# Mutational analysis of a nanobody designed against a Bacillota acylphosphatase

## The starting complex

The starting design is a nanobody (VHH) of 115 residues that sits across a helix and the neighboring strands of its target, an acylphosphatase from Bacillota. Every structure here is modeled, and each reported effect on binding rests on computation, not experiment. Residues are numbered sequentially along each chain, not by an antibody scheme.

Target sequence: MVLRYHMLVSGLVQGVGFRYFVWQNALRLHLTGWVKNLDSGDVELEAEGPADQLDTFIKQVEKGSRFSRVEFVKVDAIEPTHSHSFEILN

Starting nanobody: QVQLVESGGALVQPGGSLRLSCAASGFTVSTNDMRWYRQAPGKEREWVAGMYVGINYTSYEDSVKGRFTISRDDARNTVYLQMNSLKPEDTAVYYCNVFVGGNYWGQGTQVTVSS

Here is the predicted structure of the unmutated complex.
């Protein structure tokens, strides 16, 4: 079953390679969606795929990349869009 | 006003158990994602466990998976961290965290695992 999550990530997460980290993990887990920086300093993303892969993905986002510091991750379920790629939008 | 108060930290022997509590006010735990972090002396704060209510899911850092359990009591508006099989490397100040229009942290509770 395909699920889609919307995620908001707060902390030291911009300018530290975090979007690239998210993109790499999404590709490794065969997830589709997108990731972008917000003007607030947060990172916003959507990821779509099987529940098991999304669960692993959440854990990786919480850990963050070497130079990031994740302080909070909010996760909500949304309707799948049946996307085919994972994109960094900005 | 959003407030988080952790309690339950203590000195315990390796292999022992503790249950930490995070009493919440100003919001409801049943509708907000809650997380536990810890910070050991001389180390950066690290994520320990998360409760993602919008997807009815709990997640754990690898080193605590199978030993720690996050849960909640909606009637008491409280989140718990049950910690079993404690090890010296679990020694840290434990914090709970919520995002409700902003990031909020508790004062922390000290857990010491000493042989």
């Amino acid at each position: 079953m395909v699920l889609r999550y919307h995620m908001l990530v707060s902390g030291l997460v911009q300018g530290v390679g975090f979007r690239y980290f998210v993109w790499q993990n999404a590709l490794r887990l065969h997830l589709t969606g997108w990731v972008k920086n917000l003007d607030s300093g947060d990172v916003e993303l959507e990821a779509e795929g099987p529940a098991d892969q999304l669960d692993t993905f959440i854990k990786q986002v919480e850990k963050g990349s070497r130079f990031s510091r994740v302080e909070f991750v909010k996760v909500d379920a949304i309707e799948p869009t049946h996307s085919h790629s994972f994109e960094i939008l900005n | 006003q959003v407030q988080l108060v952790e309690s339950g930290g203590a000195l315990v022997q390796p292999g022992g158990s503790l249950r930490l509590s995070c009493a919440a006010s100003g919001f409801t735990v049943s509708t907000n994602d809650m997380r536990w972090y810890r910070q050991a002396p001389g180390k950066e704060r690290e994520w320990v466990a998360g409760m993602y209510v919008g997807i009815n899911y709990t997640s754990y850092e690898d080193s605590v998976k199978g030993r720690f359990t996050i849960s909640r009591d909606d009637a008491r508006n409280t989140v718990y961290l049950q910690m079993n099989s404690l090890k010296p490397e679990d020694t840290a100040v434990y914090y709970c965290n919520v995002f409700v229009g902003g990031n909020y942290w508790g004062q922390g509770t000290q857990v010491t695992v000493s042989s």

In CDR1, Asp33 hydrogen-bonds to the backbone of target Val75, while Arg35 forms a salt bridge with target Glu62 and lies against target Phe72 and Val73. In CDR2, Tyr52, Ile55 and Tyr57 cover a surface running from the target helix to the strands. In CDR3, Asn97 and Phe99 meet target Phe72. The framework also contributes: Tyr37 bonds to the backbone of target Glu71, Trp47 rests on the helix, and Asp62 pairs with target Lys59.

Each design is made from, and compared with, the best so far, called the reference. Mutations are always in the nanobody.

## CDR1 and CDR2 across the helix and strands

Modeling suggests that, with p.Arg35Asn and p.Gly54Met, the nanobody loses affinity for the target. Asparagine is too short and lacks the charge to reproduce the Arg35 salt bridge with target Glu62. Methionine adds bulk where Gly54 only grazes target Val75 and Ala77. The design has no reliable placement on the target, and either mutation could be responsible.

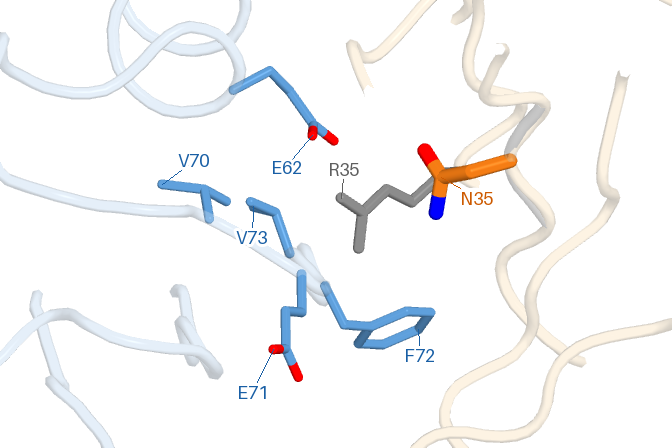
p.Arg35Asn overlaid on the reference pose near target Glu62, Phe72 and Val73, with the old side chain gray, the new one orange and target residues blue. Each close-up shows one of several predicted models, with close polar atoms joined by dashes; the text counts only contacts that most of the models share.

Next to the reference, the design with p.Tyr52Phe and p.Ile55Met is predicted to bind worse. Tyr52 lies against target Ile58 and Val75 and hydrogen-bonds to target Glu62, a bond phenylalanine cannot make. Methionine replaces the branched Ile55, which nestles among target Tyr5, Val75, Asp76 and Ala77, with a more flexible chain. The new contacts are unresolved.

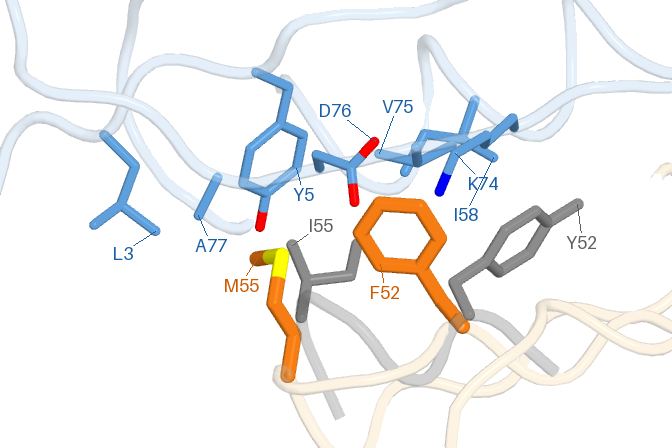
p.Tyr52Phe and p.Ile55Met overlaid on the reference pose beside target Tyr5, Ile58, Val75 and Ala77.

When p.Ile55Leu and p.Tyr57Trp are applied, binding should weaken sharply. Leucine moves the side-chain branch outward, and tryptophan enlarges the ring that rests on target Asp55 and Ile58. Both retain hydrophobic character, so shape may be the problem, although the model is too uncertain to show this.

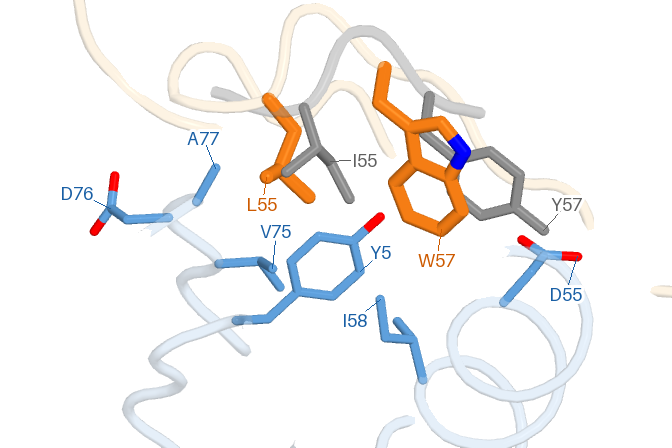
p.Ile55Leu and p.Tyr57Trp with target Tyr5, Asp55, Ile58 and Val75.

With p.Ile55Tyr and p.Ser59Asp, modeling indicates a large loss of affinity, and no dependable pose emerges. Ser59 makes only glancing contact with target Lys59, so aspartate there could in principle add a charge pair. Any such benefit may be outweighed by fitting a large ring into the space Ile55 occupies.

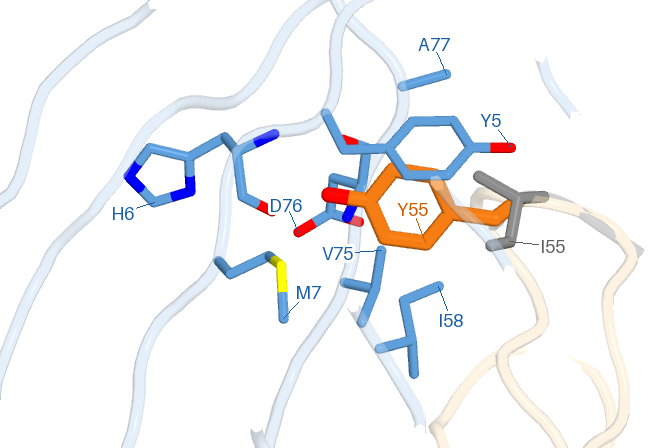
p.Ile55Tyr overlaid on the reference pose among target Tyr5, Val75, Asp76 and Ala77.

## The strand backbone and nearby hydrophobic surfaces

Compared with the reference, the design carrying p.Asp33Asn and p.Asn103Thr is expected to bind less well. Asparagine removes the charge from the residue that bonds to the backbone of target Val75, without extending its reach. Asn103 only brushes target Ser10, Glu71 and Phe72. With the complex poorly defined, the contacts do not explain the decline.

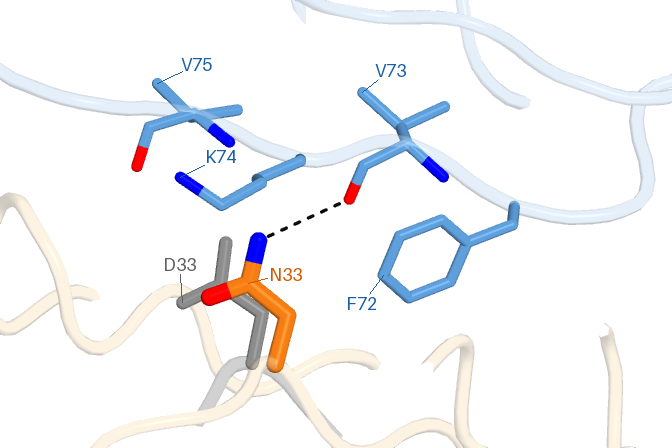
p.Asp33Asn beside target Phe72, Val73, Lys74 and Val75.

When p.Thr58Pro, p.Phe99Tyr and p.Val100Ile are combined, the interaction should weaken. Of the original residues, only Phe99 steadily engages the target, at Leu8 and Phe72, and tyrosine preserves its ring. Proline could distort the CDR2 backbone, but the pose is uncertain and the three effects cannot be separated.

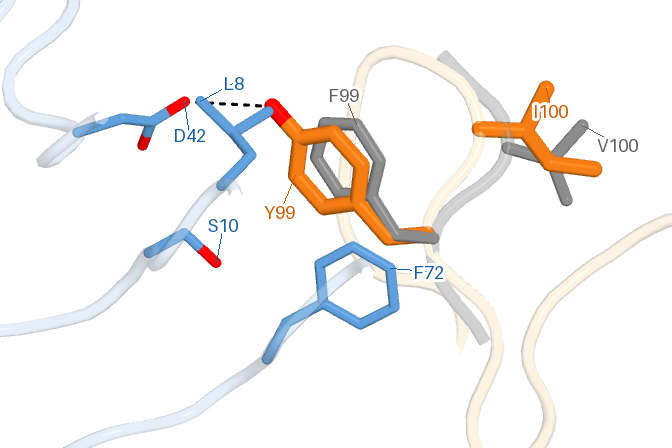
p.Phe99Tyr and p.Val100Ile near target Leu8, Ser10 and Phe72.

Modeling suggests that p.Asp33Gln alone costs the nanobody much of its affinity. Glutamine is neutral and one carbon longer than the aspartate that bonds to the backbone of target Val75. The model cannot place this design with confidence, so the longer side chain may not suit the surroundings this reference provides.

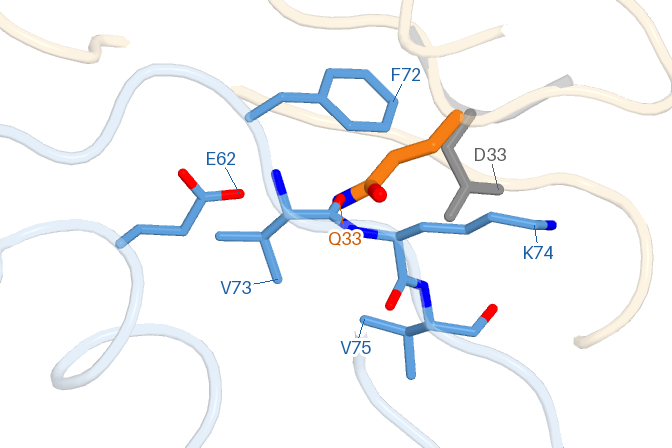
p.Asp33Gln overlaid on the reference pose along target Phe72, Val73, Lys74 and Val75.

Against the reference, the design with p.Tyr52Trp and p.Phe99Ile is predicted to bind far worse. Tryptophan removes the hydroxyl directed at target Glu62 and adds bulk beside target Ile58 and Val75. Isoleucine removes the flat ring facing target Leu8 and Phe72. Either could spoil the fit, and no trustworthy pose distinguishes them.

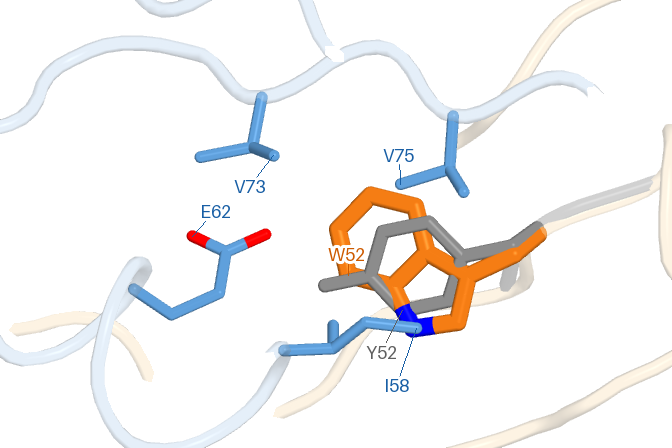
p.Tyr52Trp overlaid on the reference pose near target Ile58, Glu62 and Val75.

Once p.Ile55Trp and p.Tyr57Asp are introduced, binding should be weaker. Tryptophan is much larger than Ile55, and aspartate trades a ring for a negative charge near target Asp55. Crowding and repulsion are both plausible, though the binding geometry remains in doubt.

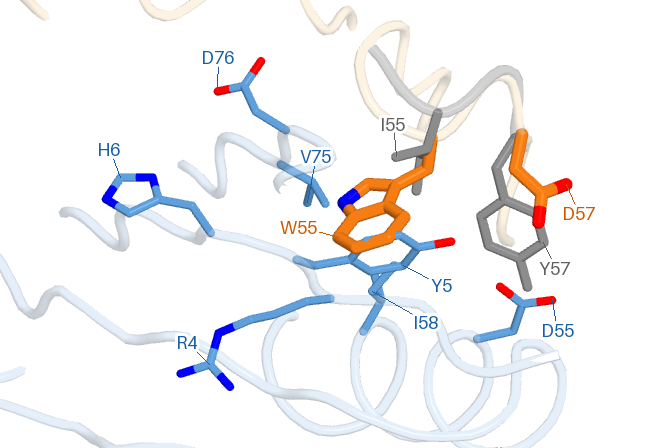
p.Ile55Trp and p.Tyr57Asp overlaid on the reference pose with target Tyr5, Asp55, Ile58 and Val75.

With p.Asp33Gln, p.Arg35Thr and p.Asn97Gly together, modeling points to a large gain in affinity, and this design becomes the reference. Gln33 hydrogen-bonds to the backbone of both target Val73 and Val75 and lies along target Lys74. Thr35 gives up the salt bridge with target Glu62, and both it and Gly97 only skim target Phe72. The framework gains contacts: Tyr37 meets target Phe72, Glu44 reaches target Arg69, and Arg45 bonds to the backbone of target Glu71.

Because p.Asp33Gln is unfavorable alone, its effect evidently depends on its neighbors. Smaller residues at 35 and 97 may let the nanobody settle against the strand, where the glutamine amide can both donate and accept backbone hydrogen bonds.

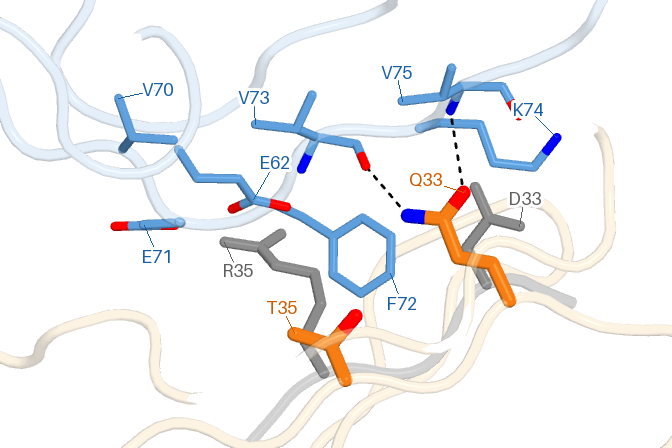
p.Asp33Gln and p.Arg35Thr with target Glu62 and the stretch from Val70 to Val75.

## The CDR2 and CDR3 flanks

Next to the new reference, the p.Ile55Trp design is predicted to bind worse. Trp55 touches the same target residues as isoleucine: Tyr5, Val75, Asp76 and Ala77. However, Tyr52 loses its contact with target Ile58 and its hydrogen bond to target Glu62, while Ser59 gains a bond to target Asp55. The larger ring appears to shift CDR2 at the expense of Tyr52.

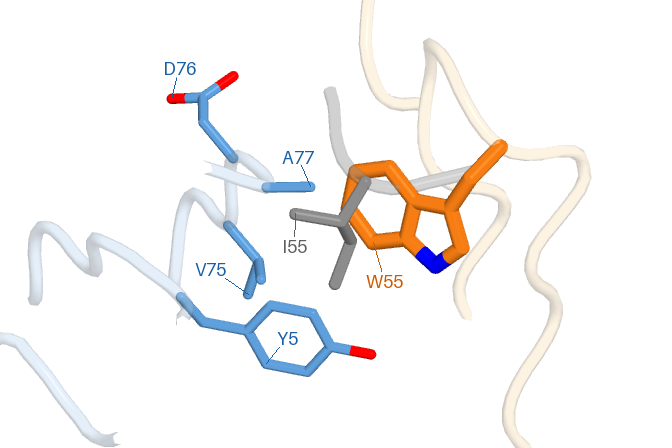
p.Ile55Trp with target Tyr5, Val75, Asp76 and Ala77, the reference nanobody overlaid on the new pose.

When p.Phe99Tyr and p.Asn103Ser are applied, binding should strengthen, and both are carried forward. Tyr99 keeps the contacts Phe99 makes in the reference, with target Leu8, Phe72 and Lys74. Ser103 stays against target Phe72 but lacks the hydrogen bond from Asn103 to target Ser10. Elsewhere, Tyr37 exchanges its contact with target Phe72 for a hydrogen bond to target Glu62, and Tyr57 gains contact with target Ile58. The benefit may come from this readjustment, and neither mutation can be credited alone.

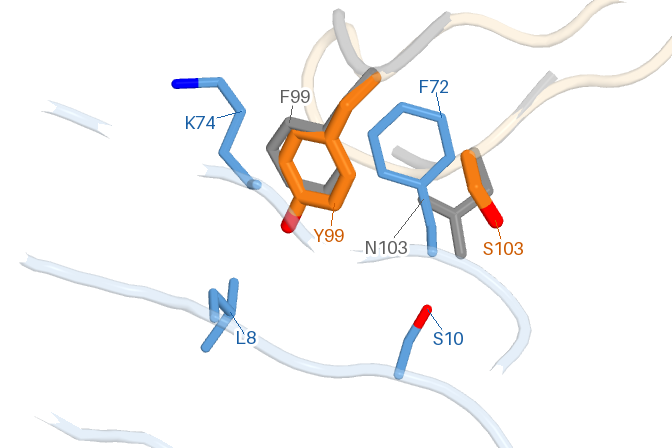
p.Phe99Tyr and p.Asn103Ser with target Leu8, Ser10, Phe72 and Lys74.

Modeling suggests that, with p.Thr35Arg and p.Tyr57His, affinity falls steeply. Arg35 restores the salt bridge with target Glu62 and bonds to the backbone of target Glu71. His57 hydrogen-bonds to target Asp55 but no longer covers target Ile58. Meanwhile, Gln33 loses its bond to the backbone of target Val73, and Ser103 leaves target Phe72 to bond with target Ser10. The added polar contacts do not compensate, possibly because arginine disturbs the seating of Gln33, although histidine may share the blame.

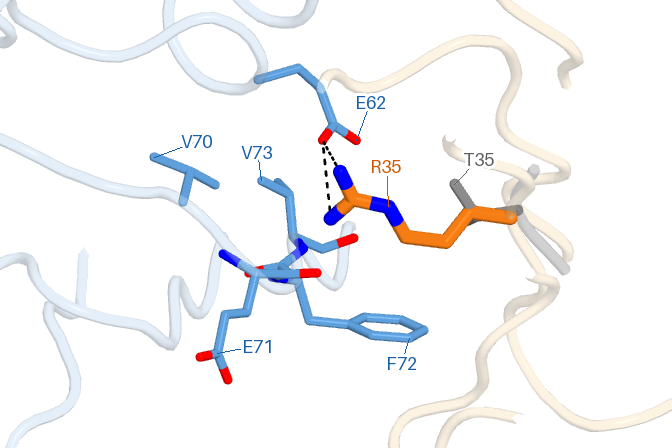
p.Thr35Arg with target Glu62, Glu71, Phe72 and Val73.

Relative to the reference, the p.Tyr99Gly design is expected to bind far worse. Glycine removes the whole side chain spanning target Leu8, Phe72 and Lys74, and the complex no longer takes a well-defined form. The result probably reflects lost hydrophobic contact, perhaps together with a looser CDR3.

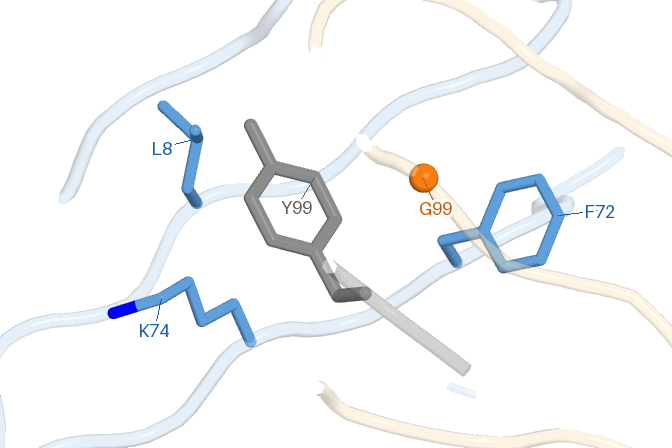
p.Tyr99Gly beside target Leu8, Phe72 and Lys74.

With p.Tyr57Leu in place, the interaction should strengthen, and this design becomes the reference. Leu57 remains against target Asp55 but lacks the contact tyrosine makes with target Ile58. The contacts therefore do not explain the gain, though a smaller nonpolar side chain may sit more easily against the helix.

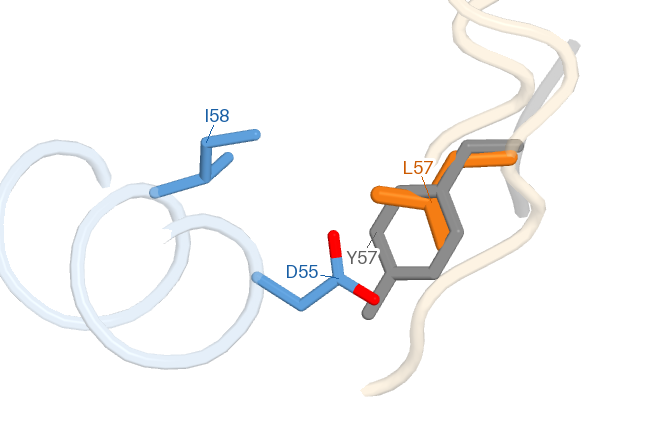
p.Tyr57Leu next to target Asp55 and Ile58.

## The surfaces around target Val75 and Phe72

For p.Tyr52Phe, p.Gly97Tyr and p.Tyr99Pro together, modeling indicates a large loss of affinity. The design forfeits the hydroxyl that bonds to target Glu62, inserts a ring where Gly97 skims target Phe72, and replaces the Tyr99 ring with a backbone-constraining proline. Each is a plausible cause, and no credible pose is found.

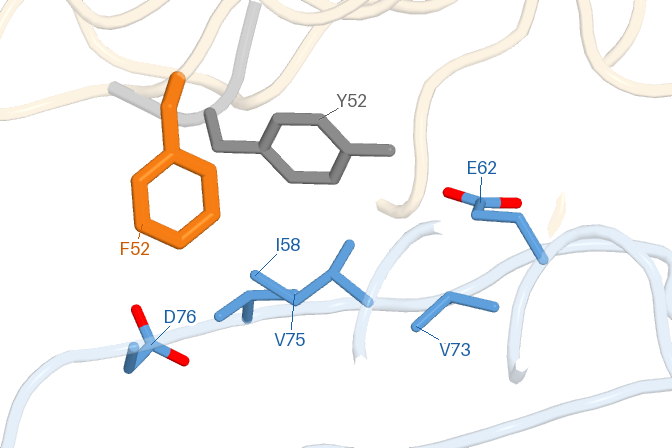
p.Tyr52Phe overlaid on the reference pose near target Ile58, Glu62 and Val75.

Next to the reference, the design with p.Tyr52Asp, p.Leu57Arg and p.Tyr99Phe is predicted to bind much worse. Asp52 removes the ring from target Ile58 and Val75 and introduces a like charge near target Glu62. Arg57 could pair with target Asp55, but the model is too uncertain to show it. Phe99 is present in earlier references, which makes the CDR2 mutations the likelier cause.

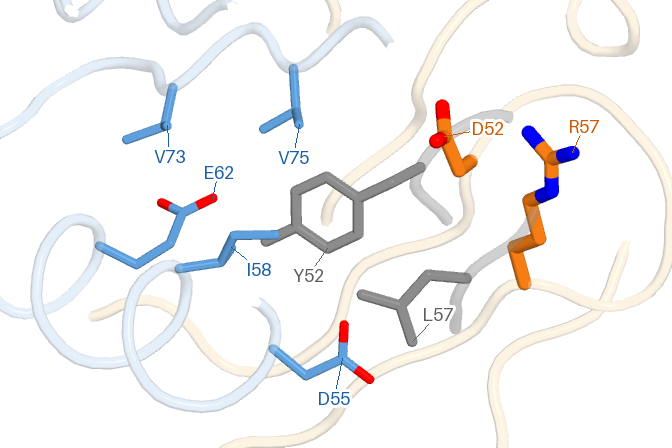
p.Tyr52Asp and p.Leu57Arg overlaid on the reference pose with target Asp55, Ile58, Glu62 and Val75.

When p.Ile55Leu, p.Gly97Asp and p.Ser103Gly are applied, binding should weaken greatly. Leucine reshapes the side chain beside target Tyr5 and Val75, aspartate brings a charge toward the nonpolar target Phe72, and glycine removes the serine side chain next to that ring. Without a settled pose, their contributions remain unknown.

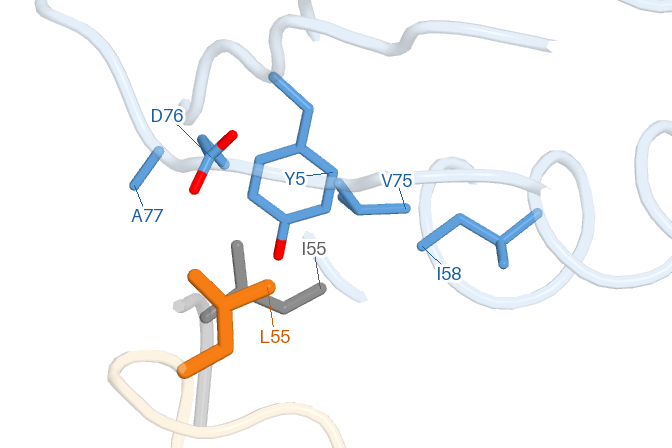
p.Ile55Leu overlaid on the reference pose among target Tyr5, Val75, Asp76 and Ala77.

Modeling suggests that p.Tyr99Ile sharply reduces affinity, and the pose is again unreliable. Isoleucine is hydrophobic, but it is shorter than tyrosine and branches near the backbone. Together with the glycine result, this implies that the surface of target Leu8, Phe72 and Lys74 calls for the reach and flat face of an aromatic ring.

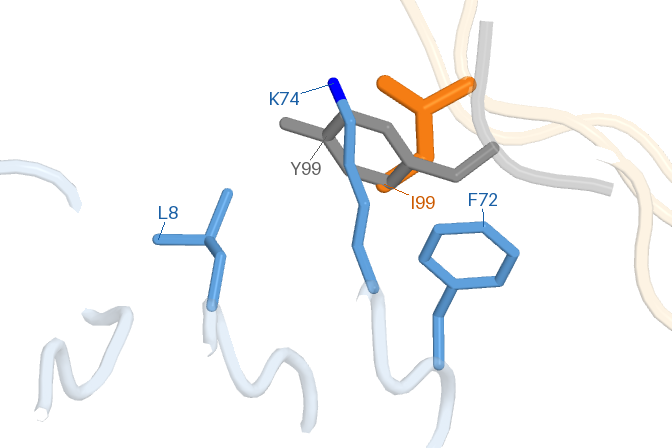
p.Tyr99Ile beside target Leu8, Phe72 and Lys74.

## The final complex

The best design overall carries p.Asp33Gln, p.Arg35Thr, p.Tyr57Leu, p.Asn97Gly, p.Phe99Tyr and p.Asn103Ser. It is predicted to bind far better than the starting nanobody, and its interface is modeled with confidence.

Final nanobody: QVQLVESGGALVQPGGSLRLSCAASGFTVSTNQMTWYRQAPGKEREWVAGMYVGINLTSYEDSVKGRFTISRDDARNTVYLQMNSLKPEDTAVYYCGVYVGGSYWGQGTQVTVSS

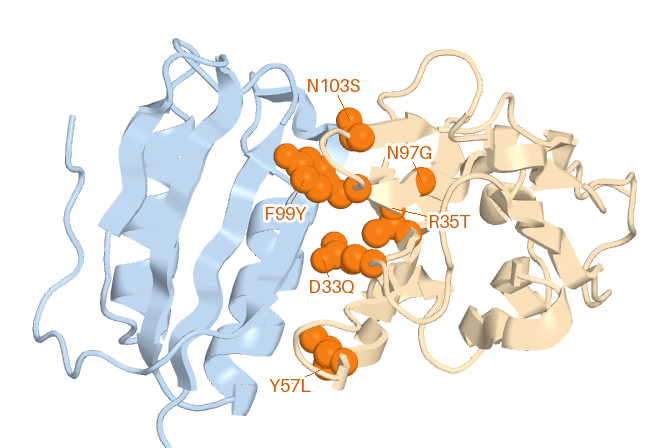
The whole final complex, with the target pale blue, the nanobody pale orange and the side chains that differ from the start as orange spheres.

## What the target asks of a binder

Along the target strand from Glu71 to Val75, the predictions favor backbone hydrogen bonds and close coverage of Phe72. Gln33 supplies bonds to target Val73 and Val75, but is favored only in designs that also have the small Thr35 and Gly97. Position 99 calls for an aromatic ring across target Leu8, Phe72 and Lys74, with Ser103 and Trp105 completing the cover of target Phe72.

In CDR2, the predictions favor Tyr52, whose ring meets target Ile58 and Val75 while its hydroxyl bonds to target Glu62. They also favor the compact Ile55 beside target Tyr5 and Val75. No design replacing either residue improves, although only p.Ile55Trp is tested alone. At position 57, leucine is preferred to tyrosine against target Asp55.

The framework contacts are present in the final model but untested by mutation. Tyr37 bonds to target Glu62, Arg45 bonds to the backbone of target Glu71, and Trp47 rests on the helix. Glu44 and Asp62 form salt bridges with target Arg69 and Lys59, respectively.

The predictions argue against tryptophan at 55, glycine or isoleucine at 99, and Gln33 alongside Arg35. They also caution against treating an added salt bridge as a gain in itself, since the designs favored here appear to depend more on how neighboring side chains fit the target together.